# Fitting a nanobody to a response regulator

The nanobody covers a patch of strands, loops and neighboring helices on a DNA-binding response regulator from Hyphomicrobiales. This surface mixes nonpolar side chains, exposed backbone and arginines.

Target sequence: MDEPSGGARILVVVPDAPIRQSLRFVLEAEGYGVLSLDQLPSPTTPGPGNDAGFDCAVVDEDTIASLPGGWQRLRSSGLPLILLVDRLGDGAVDGVRSVQKPLLGSALIEAVRISLRDRDHRPNGAAT

Starting nanobody: EVQLVESGGGLVQAGGSLRLSCVASGITSDDYLIAWYRQPPGNERDWVATIYEDDTLYADSVKGRFTVSRDNAKNTLYLQMNSLEPEDTATYYCWDWWNDIWGQGTLVTVSS

All structures here are modeled, and the binding outcomes are predicted from them rather than measured. Numbering is sequential along each chain, not by an antibody scheme. Each design edits the template, meaning the best nanobody so far.

## 1. Asp55Ile

What does Asp55Ile do in CDR2? The design is predicted to bind far more weakly. Asp55 forms a salt bridge with target Arg24, hydrogen-bonds to the Ser36 backbone and touches Leu35. Isoleucine cannot make the polar links, which may be why this version finds no reliable placement.

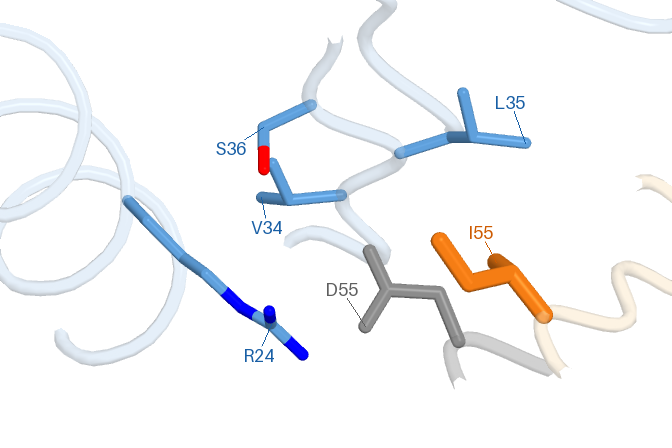
Asp55Ile (old side chain gray, new orange) is shown with target Arg24, Leu35 and Ser36 (blue). Here and below, any dashes link polar atoms that lie close in one sampled model; the discussion ignores those that don't recur across predictions.

## 2. Thr50Ile + Leu57Thr + Trp95Tyr

How do these CDR2 and CDR3 edits fare? Predicted binding is much weaker, with no dependable pose. In the template, Thr50 grazes the surface, Leu57 covers target Val34, Leu35 and Phe54, and Trp95 meets target Asn50 and Ala52. The smaller, more polar side chains at 57 and 95 may sacrifice packing, but no edit is isolated.

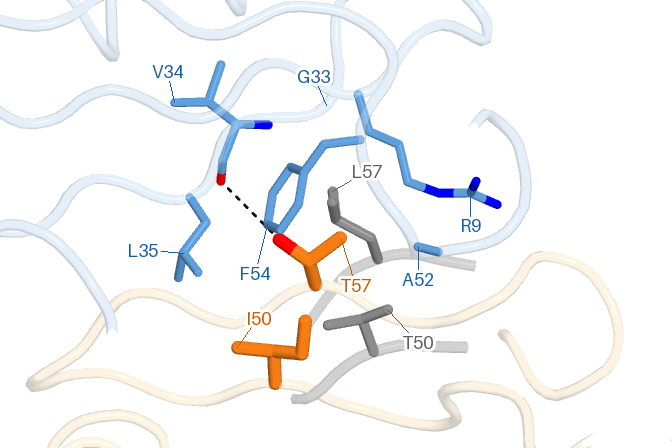
Leu57Thr and Thr50Ile appear with target Leu35, Ala52 and Phe54.

## 3. Leu33Ile + Tyr52Leu + Asp55Val

What if CDR1 and CDR2 change together? The nanobody is expected to bind far more weakly. Leu33 ordinarily touches target Phe54, and Tyr52 lies against target Leu35 and Leu37. Losing that ring or Asp55's charge could matter, though the new complex is too uncertain to say.

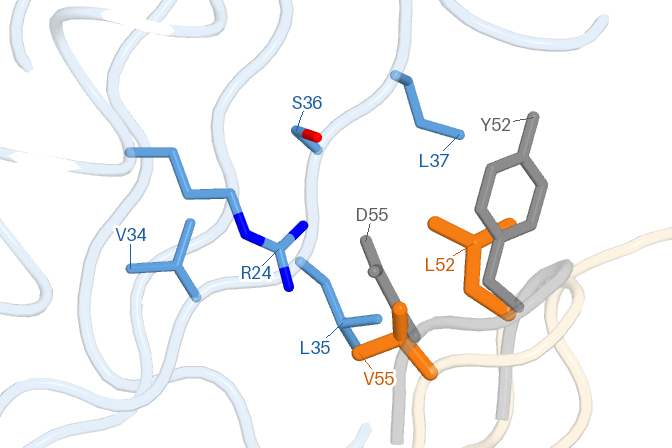
Tyr52Leu and Asp55Val appear with target Arg24, Leu35 and Leu37.

## 4. Tyr52His + Leu57Phe + Trp98Val

What comes of rearranging the aromatics in CDR2 and CDR3? This design is predicted to bind more tightly and becomes the template. His52 keeps tyrosine's packing and adds a hydrogen bond to the target's Ser36 backbone, while Phe57 covers the same residues as leucine. Val98 gives up tryptophan's broad packing around target Pro41, yet its backbone bonds to target Ser42 and Arg73. A large ring at 98 seems dispensable, although no single edit can be credited.

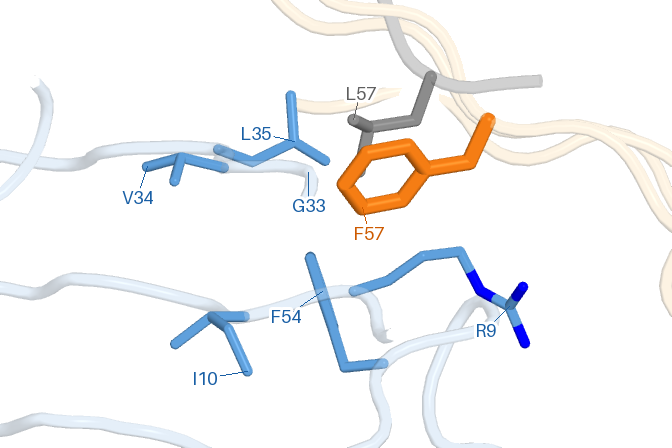
Leu57Phe is shown with target Arg9, Leu35 and Phe54.

## 5. Asp100Glu

How does a longer acid in CDR3 perform? It is predicted to bind more weakly. Asp100 rests on target Thr44, whereas Glu100 forms a salt bridge with target Arg73. Meanwhile, binder Val98 loses its backbone hydrogen bond to that arginine, so the new charge pair may cost more than it returns.

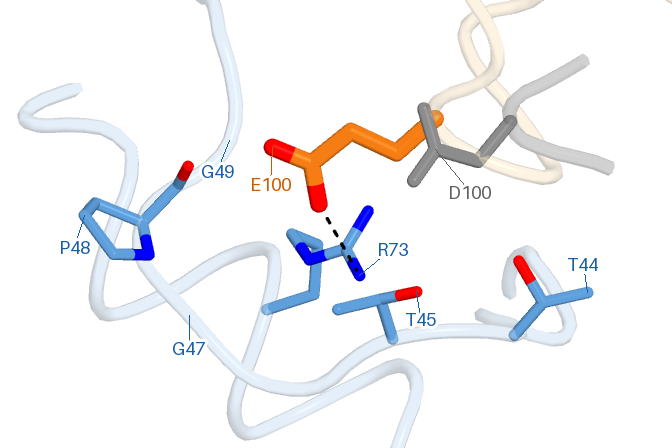
Asp100Glu is shown with target Thr44 and Arg73.

## 6. Thr50Ser + Phe57Tyr + Val98Leu

What do these conservative CDR2 and CDR3 edits bring? Modeled binding is far weaker, and the placement is uncertain. Serine could in principle keep Thr50's hydrogen bond to the target's Ala52 backbone, and leucine could keep Val98's backbone bonds. Tyrosine's hydroxyl may fit poorly near target Leu35 and Phe54, but the cause is unresolved.

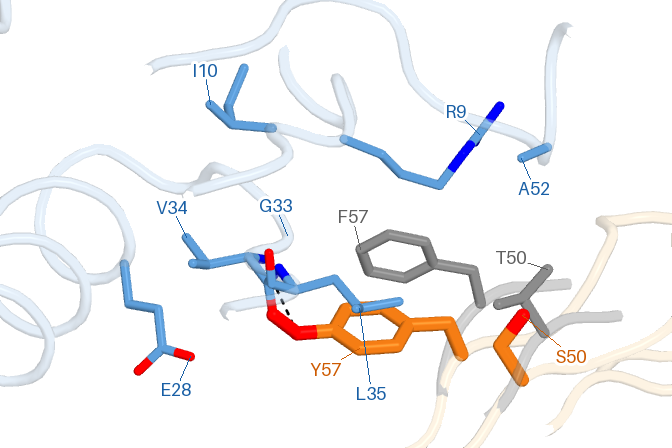
Phe57Tyr and Thr50Ser appear with target Arg9, Leu35 and Ala52.

## 7. Thr50Asn + Asn99Asp + Asp100Glu

What follows from these polar exchanges? The design is expected to bind much more weakly and has no convincing pose. Asn99 only brushes target Ser42, so suspicion falls more on disturbing Thr50's bond to target Ala52, or on Glu100, already unfavorable alone.

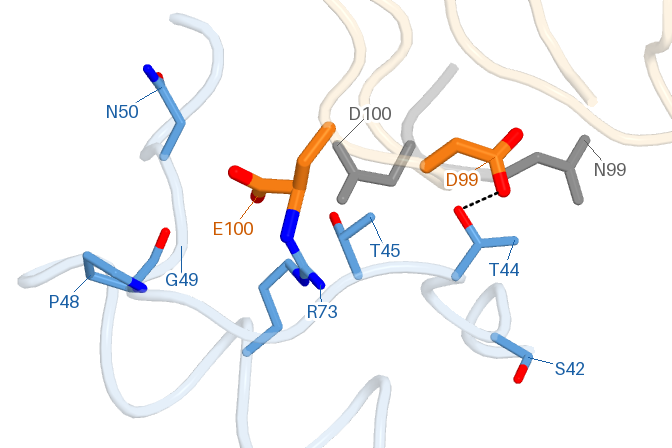
Asp100Glu and Asn99Asp appear with target Ser42, Thr44 and Arg73.

## 8. Phe57Ile

What happens when a branched chain replaces this CDR2 ring? The nanobody is predicted to bind more tightly, and Ile57 enters the template. It retains target Arg9, Leu35 and Phe54 while releasing Gly33 and Val34. Nearby, binder Thr50 gains packing against target Leu35, and Asp55 gains a hydrogen bond to target Ser36. The benefit may come from these neighbors settling closer.

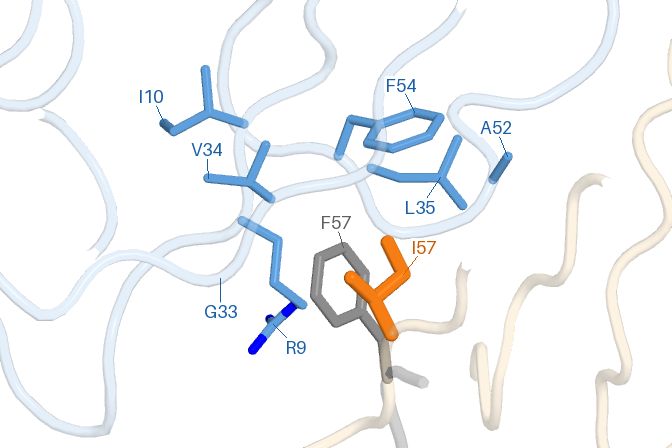
Phe57Ile is shown with target Arg9, Leu35 and Phe54.

## 9. Trp97Tyr

How does a smaller aromatic serve in CDR3? Predicted binding becomes far weaker. Trp97 lies against target Pro41, Pro43 and Arg73. Tyrosine keeps the backbone bond to Arg73 but packs only against Pro41, suggesting that it covers too little surface in this pose.

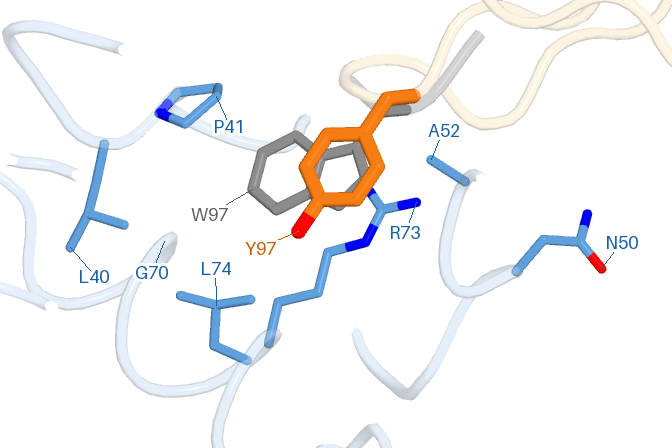
Trp97Tyr is shown with target Pro41, Arg73 and Leu74.

## 10. Asp55Ile

What does Asp55Ile do on the present template? It is predicted to bind more weakly. The nanobody shifts, and Ile55 retains target Leu35 but loses the Arg24 salt bridge and the hydrogen bonding to Ser36. Framework Tyr37 gains a bond to the target's Gly49 backbone, apparently without making up the loss.

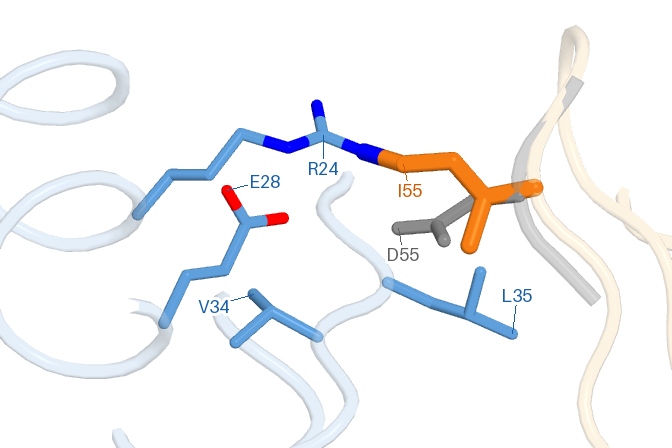
Asp55Ile appears with target Arg24 and Leu35, with the old binder laid onto the new pose.

## 11. Leu33Pro + Asp55Tyr + Ile57Phe

How does this CDR1 and CDR2 combination fare? It is expected to bind much more weakly, and no trustworthy pose emerges. Proline replaces a leucine touching target Phe54 and may distort the backbone, while tyrosine removes the charge facing target Arg24. Neither effect can be separated from the return of Phe57.

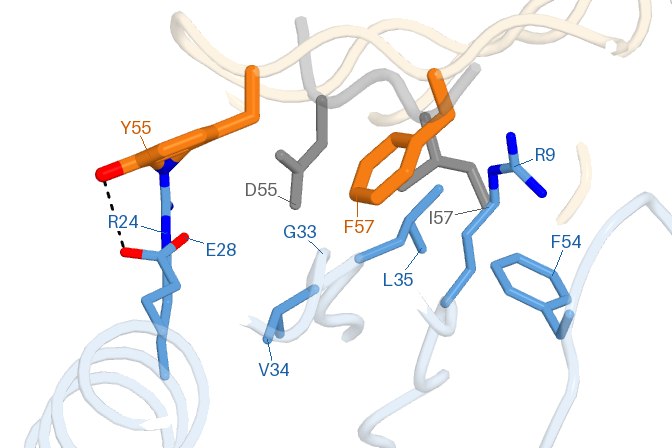
Ile57Phe and Asp55Tyr appear with target Arg24, Leu35 and Phe54.

## 12. Asp31Thr + Asp55Thr + Thr56Ser

What do small hydroxyl side chains offer CDR1 and CDR2? Computed binding is far weaker. Thr31 removes a like-charge encounter with target Asp38 but loses target Pro41. Thr55 reduces the salt bridge with target Arg24 to a hydrogen bond, and Ser56 makes no lasting contact. The losses plausibly outweigh any relief from repulsion.

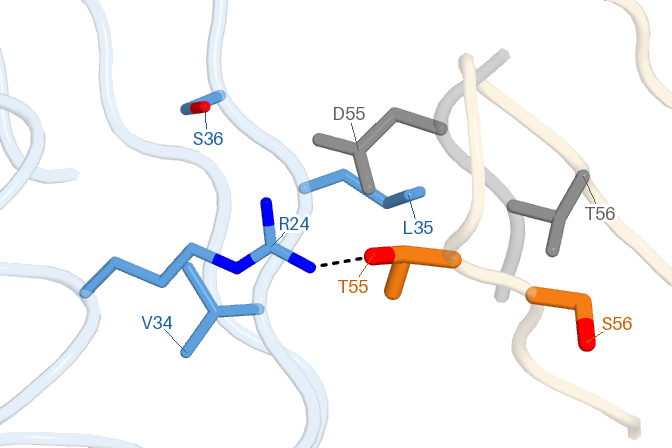
Asp55Thr and Thr56Ser appear with target Arg24, Leu35 and Ser36.

## 13. Asn99Asp

What does a negative charge do at this CDR3 position? Predicted binding is about the same, and the template keeps Asn99. Either residue hydrogen-bonds to target Thr44, so the charge appears to matter little.

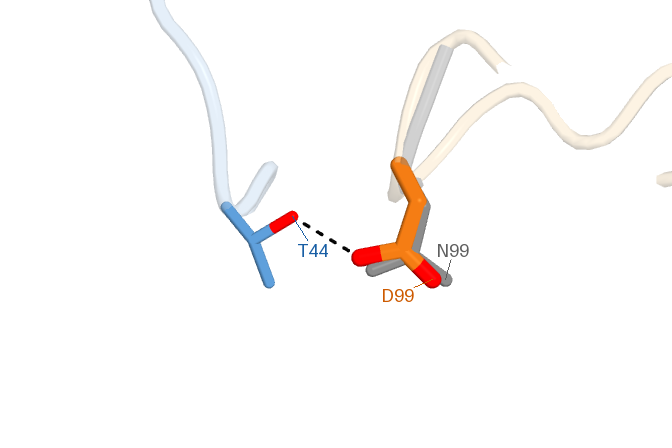
Asn99Asp is shown with target Thr44.

## 14. Asp31Thr + Thr56Tyr + Val98Ile

What results from an edit in each CDR? The design is predicted to bind far more weakly. Thr31 loses target Pro41, and Tyr56 finds no steady partner. Ile98 still touches Pro41 but lacks valine's backbone bond to target Thr44, while binder Trp97 loses packing against target Pro43 and Arg73. Together, the edits may loosen CDR3.

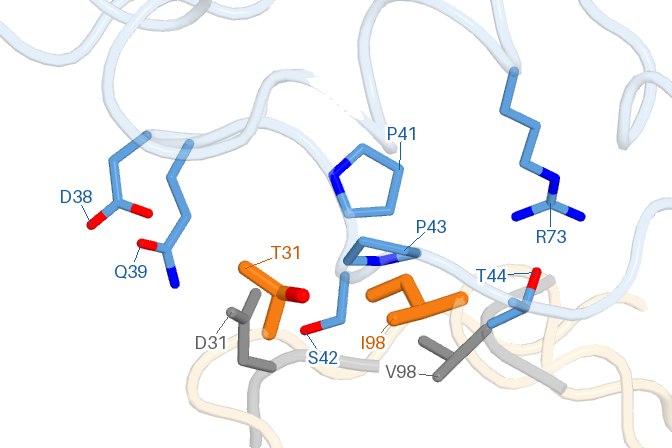
Val98Ile and Asp31Thr appear with target Asp38, Pro41 and Thr44.

## 15. Thr50Trp + Trp97Gln + Val98Phe

What if aromatic bulk moves from 97 to 50 and 98? Much weaker binding is predicted, without a settled pose. Tryptophan lacks the hydroxyl that Thr50 offers near target Ala52, glutamine lacks Trp97's broad face, and phenylalanine may crowd the target's Pro41 loop. Any of these could contribute.

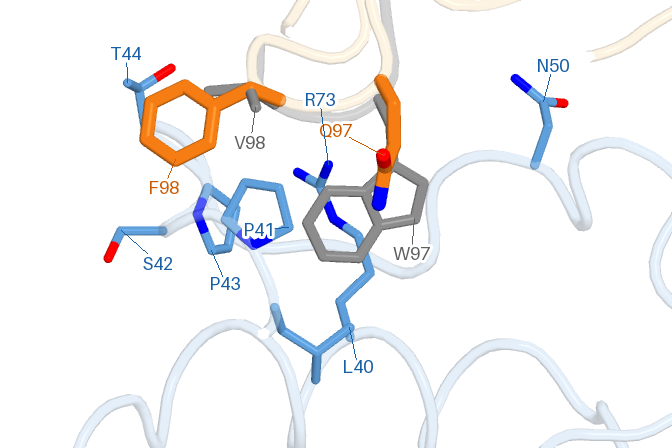
Trp97Gln and Val98Phe are laid onto the earlier pose beside target Pro41, Thr44 and Arg73.

## 16. Asp55Ile + Ile57Phe + Trp97Tyr

How do these familiar edits behave together? The design is predicted to bind more tightly and becomes the template. In a shifted pose, Ile55 keeps only target Leu35, and Phe57 regains target Gly33 and Val34. Tyr97 now nestles among target Leu11, Pro41, Ala52 and Phe54, while framework Tyr37 bonds to the target backbone at Gly49 and Asp51.

On the same template, Asp55Ile and Trp97Tyr each lose alone, and Ile57Phe reverses a gain. The edits therefore appear to cooperate, perhaps by supporting a different seating on the target.

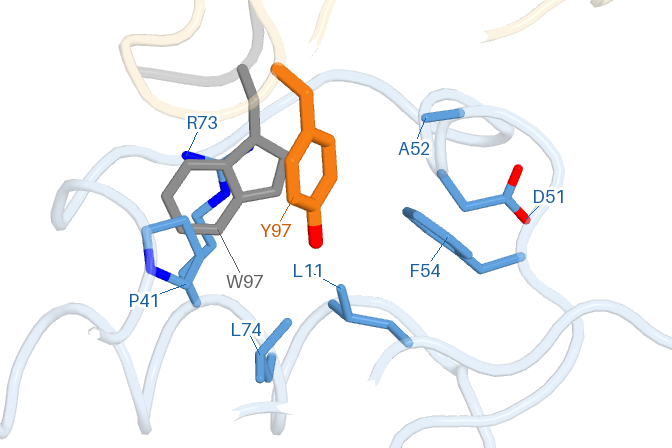
Trp97Tyr is shown with target Leu11, Pro41, Ala52 and Phe54.

## 17. Ile55Phe + Tyr58Phe + Asp100Ala

What do these nonpolar replacements do in CDR2 and CDR3? The nanobody is expected to bind far more weakly and cannot be placed reliably. Alanine removes the carboxylate of Asp100, a residue that bonds to target Thr44 and touches Pro46. Phe55 may also crowd target Leu35, whereas Tyr58 has only a glancing contact with target Arg9 to lose.

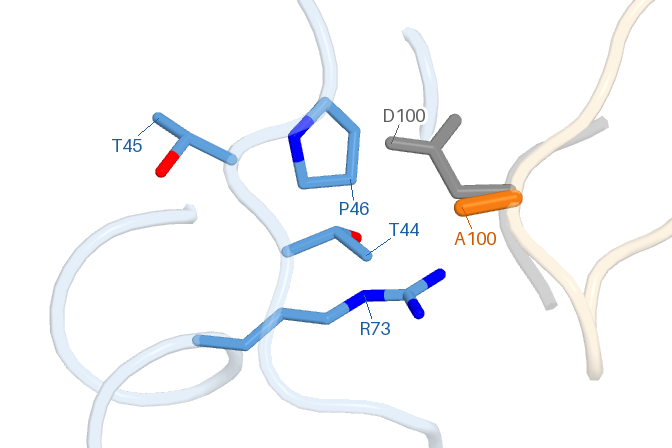
Asp100Ala is laid onto the earlier pose beside target Thr44 and Pro46.

## 18. Tyr97Asn

How does a small amide compare with this CDR3 ring? It is predicted to bind much more weakly, with no credible pose. Asparagine is probably too short and polar to replace tyrosine among target Leu11, Pro41, Ala52 and Phe54.

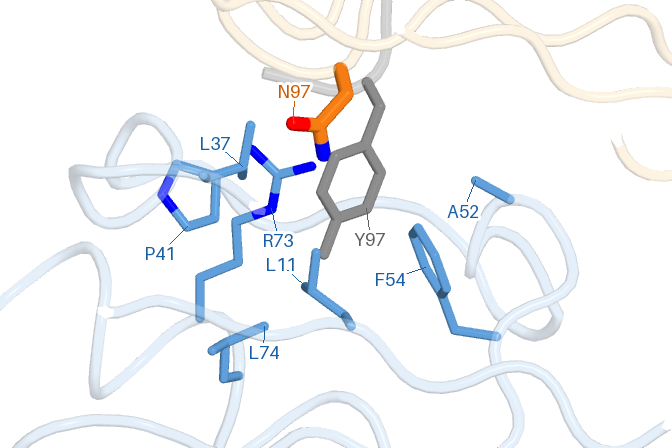
Tyr97Asn is laid onto the earlier pose beside target Leu11, Pro41 and Phe54.

## What the predictions favor

Design 16 is the best overall and is predicted to bind far more tightly than the start, from which it differs by Tyr52His + Asp55Ile + Leu57Phe + Trp97Tyr + Trp98Val.

Final sequence: EVQLVESGGGLVQAGGSLRLSCVASGITSDDYLIAWYRQPPGNERDWVATIHEDITFYADSVKGRFTVSRDNAKNTLYLQMNSLEPEDTATYYCWDYVNDIWGQGTLVTVSS

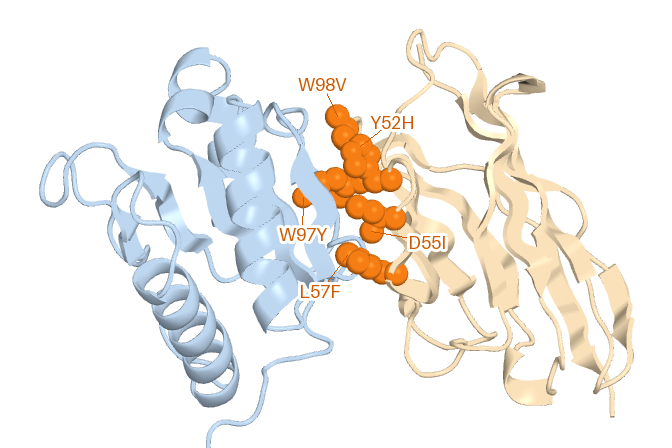
The final complex shows the target in pale blue and the binder in pale orange, with changed side chains as orange spheres.

The predictions favor nonpolar cover over target Leu35 and Phe54, supplied by binder Leu33, Ile55 and Phe57, together with an aromatic ring at 97. The best choices depend on one another: Asp55 goes with Ile57 and Trp97, whereas Ile55 goes with Phe57 and Tyr97 in the shifted pose.

Around that packing, the favored design hydrogen-bonds to exposed target backbone through Tyr37, Trp47, Thr50, His52 and the main chain of a compact Val98. Binder Trp95 lies against target Asn50 and Ala52, and the short acid Asp100 engages target Thr44.

The predictions discourage a small polar residue at 97, a longer acid at 100, and replacing Asp55 with isoleucine on its own. Polar side chains at 57, replacements for Thr50 and residues larger than valine at 98 also fare poorly, though that evidence comes only from combined edits.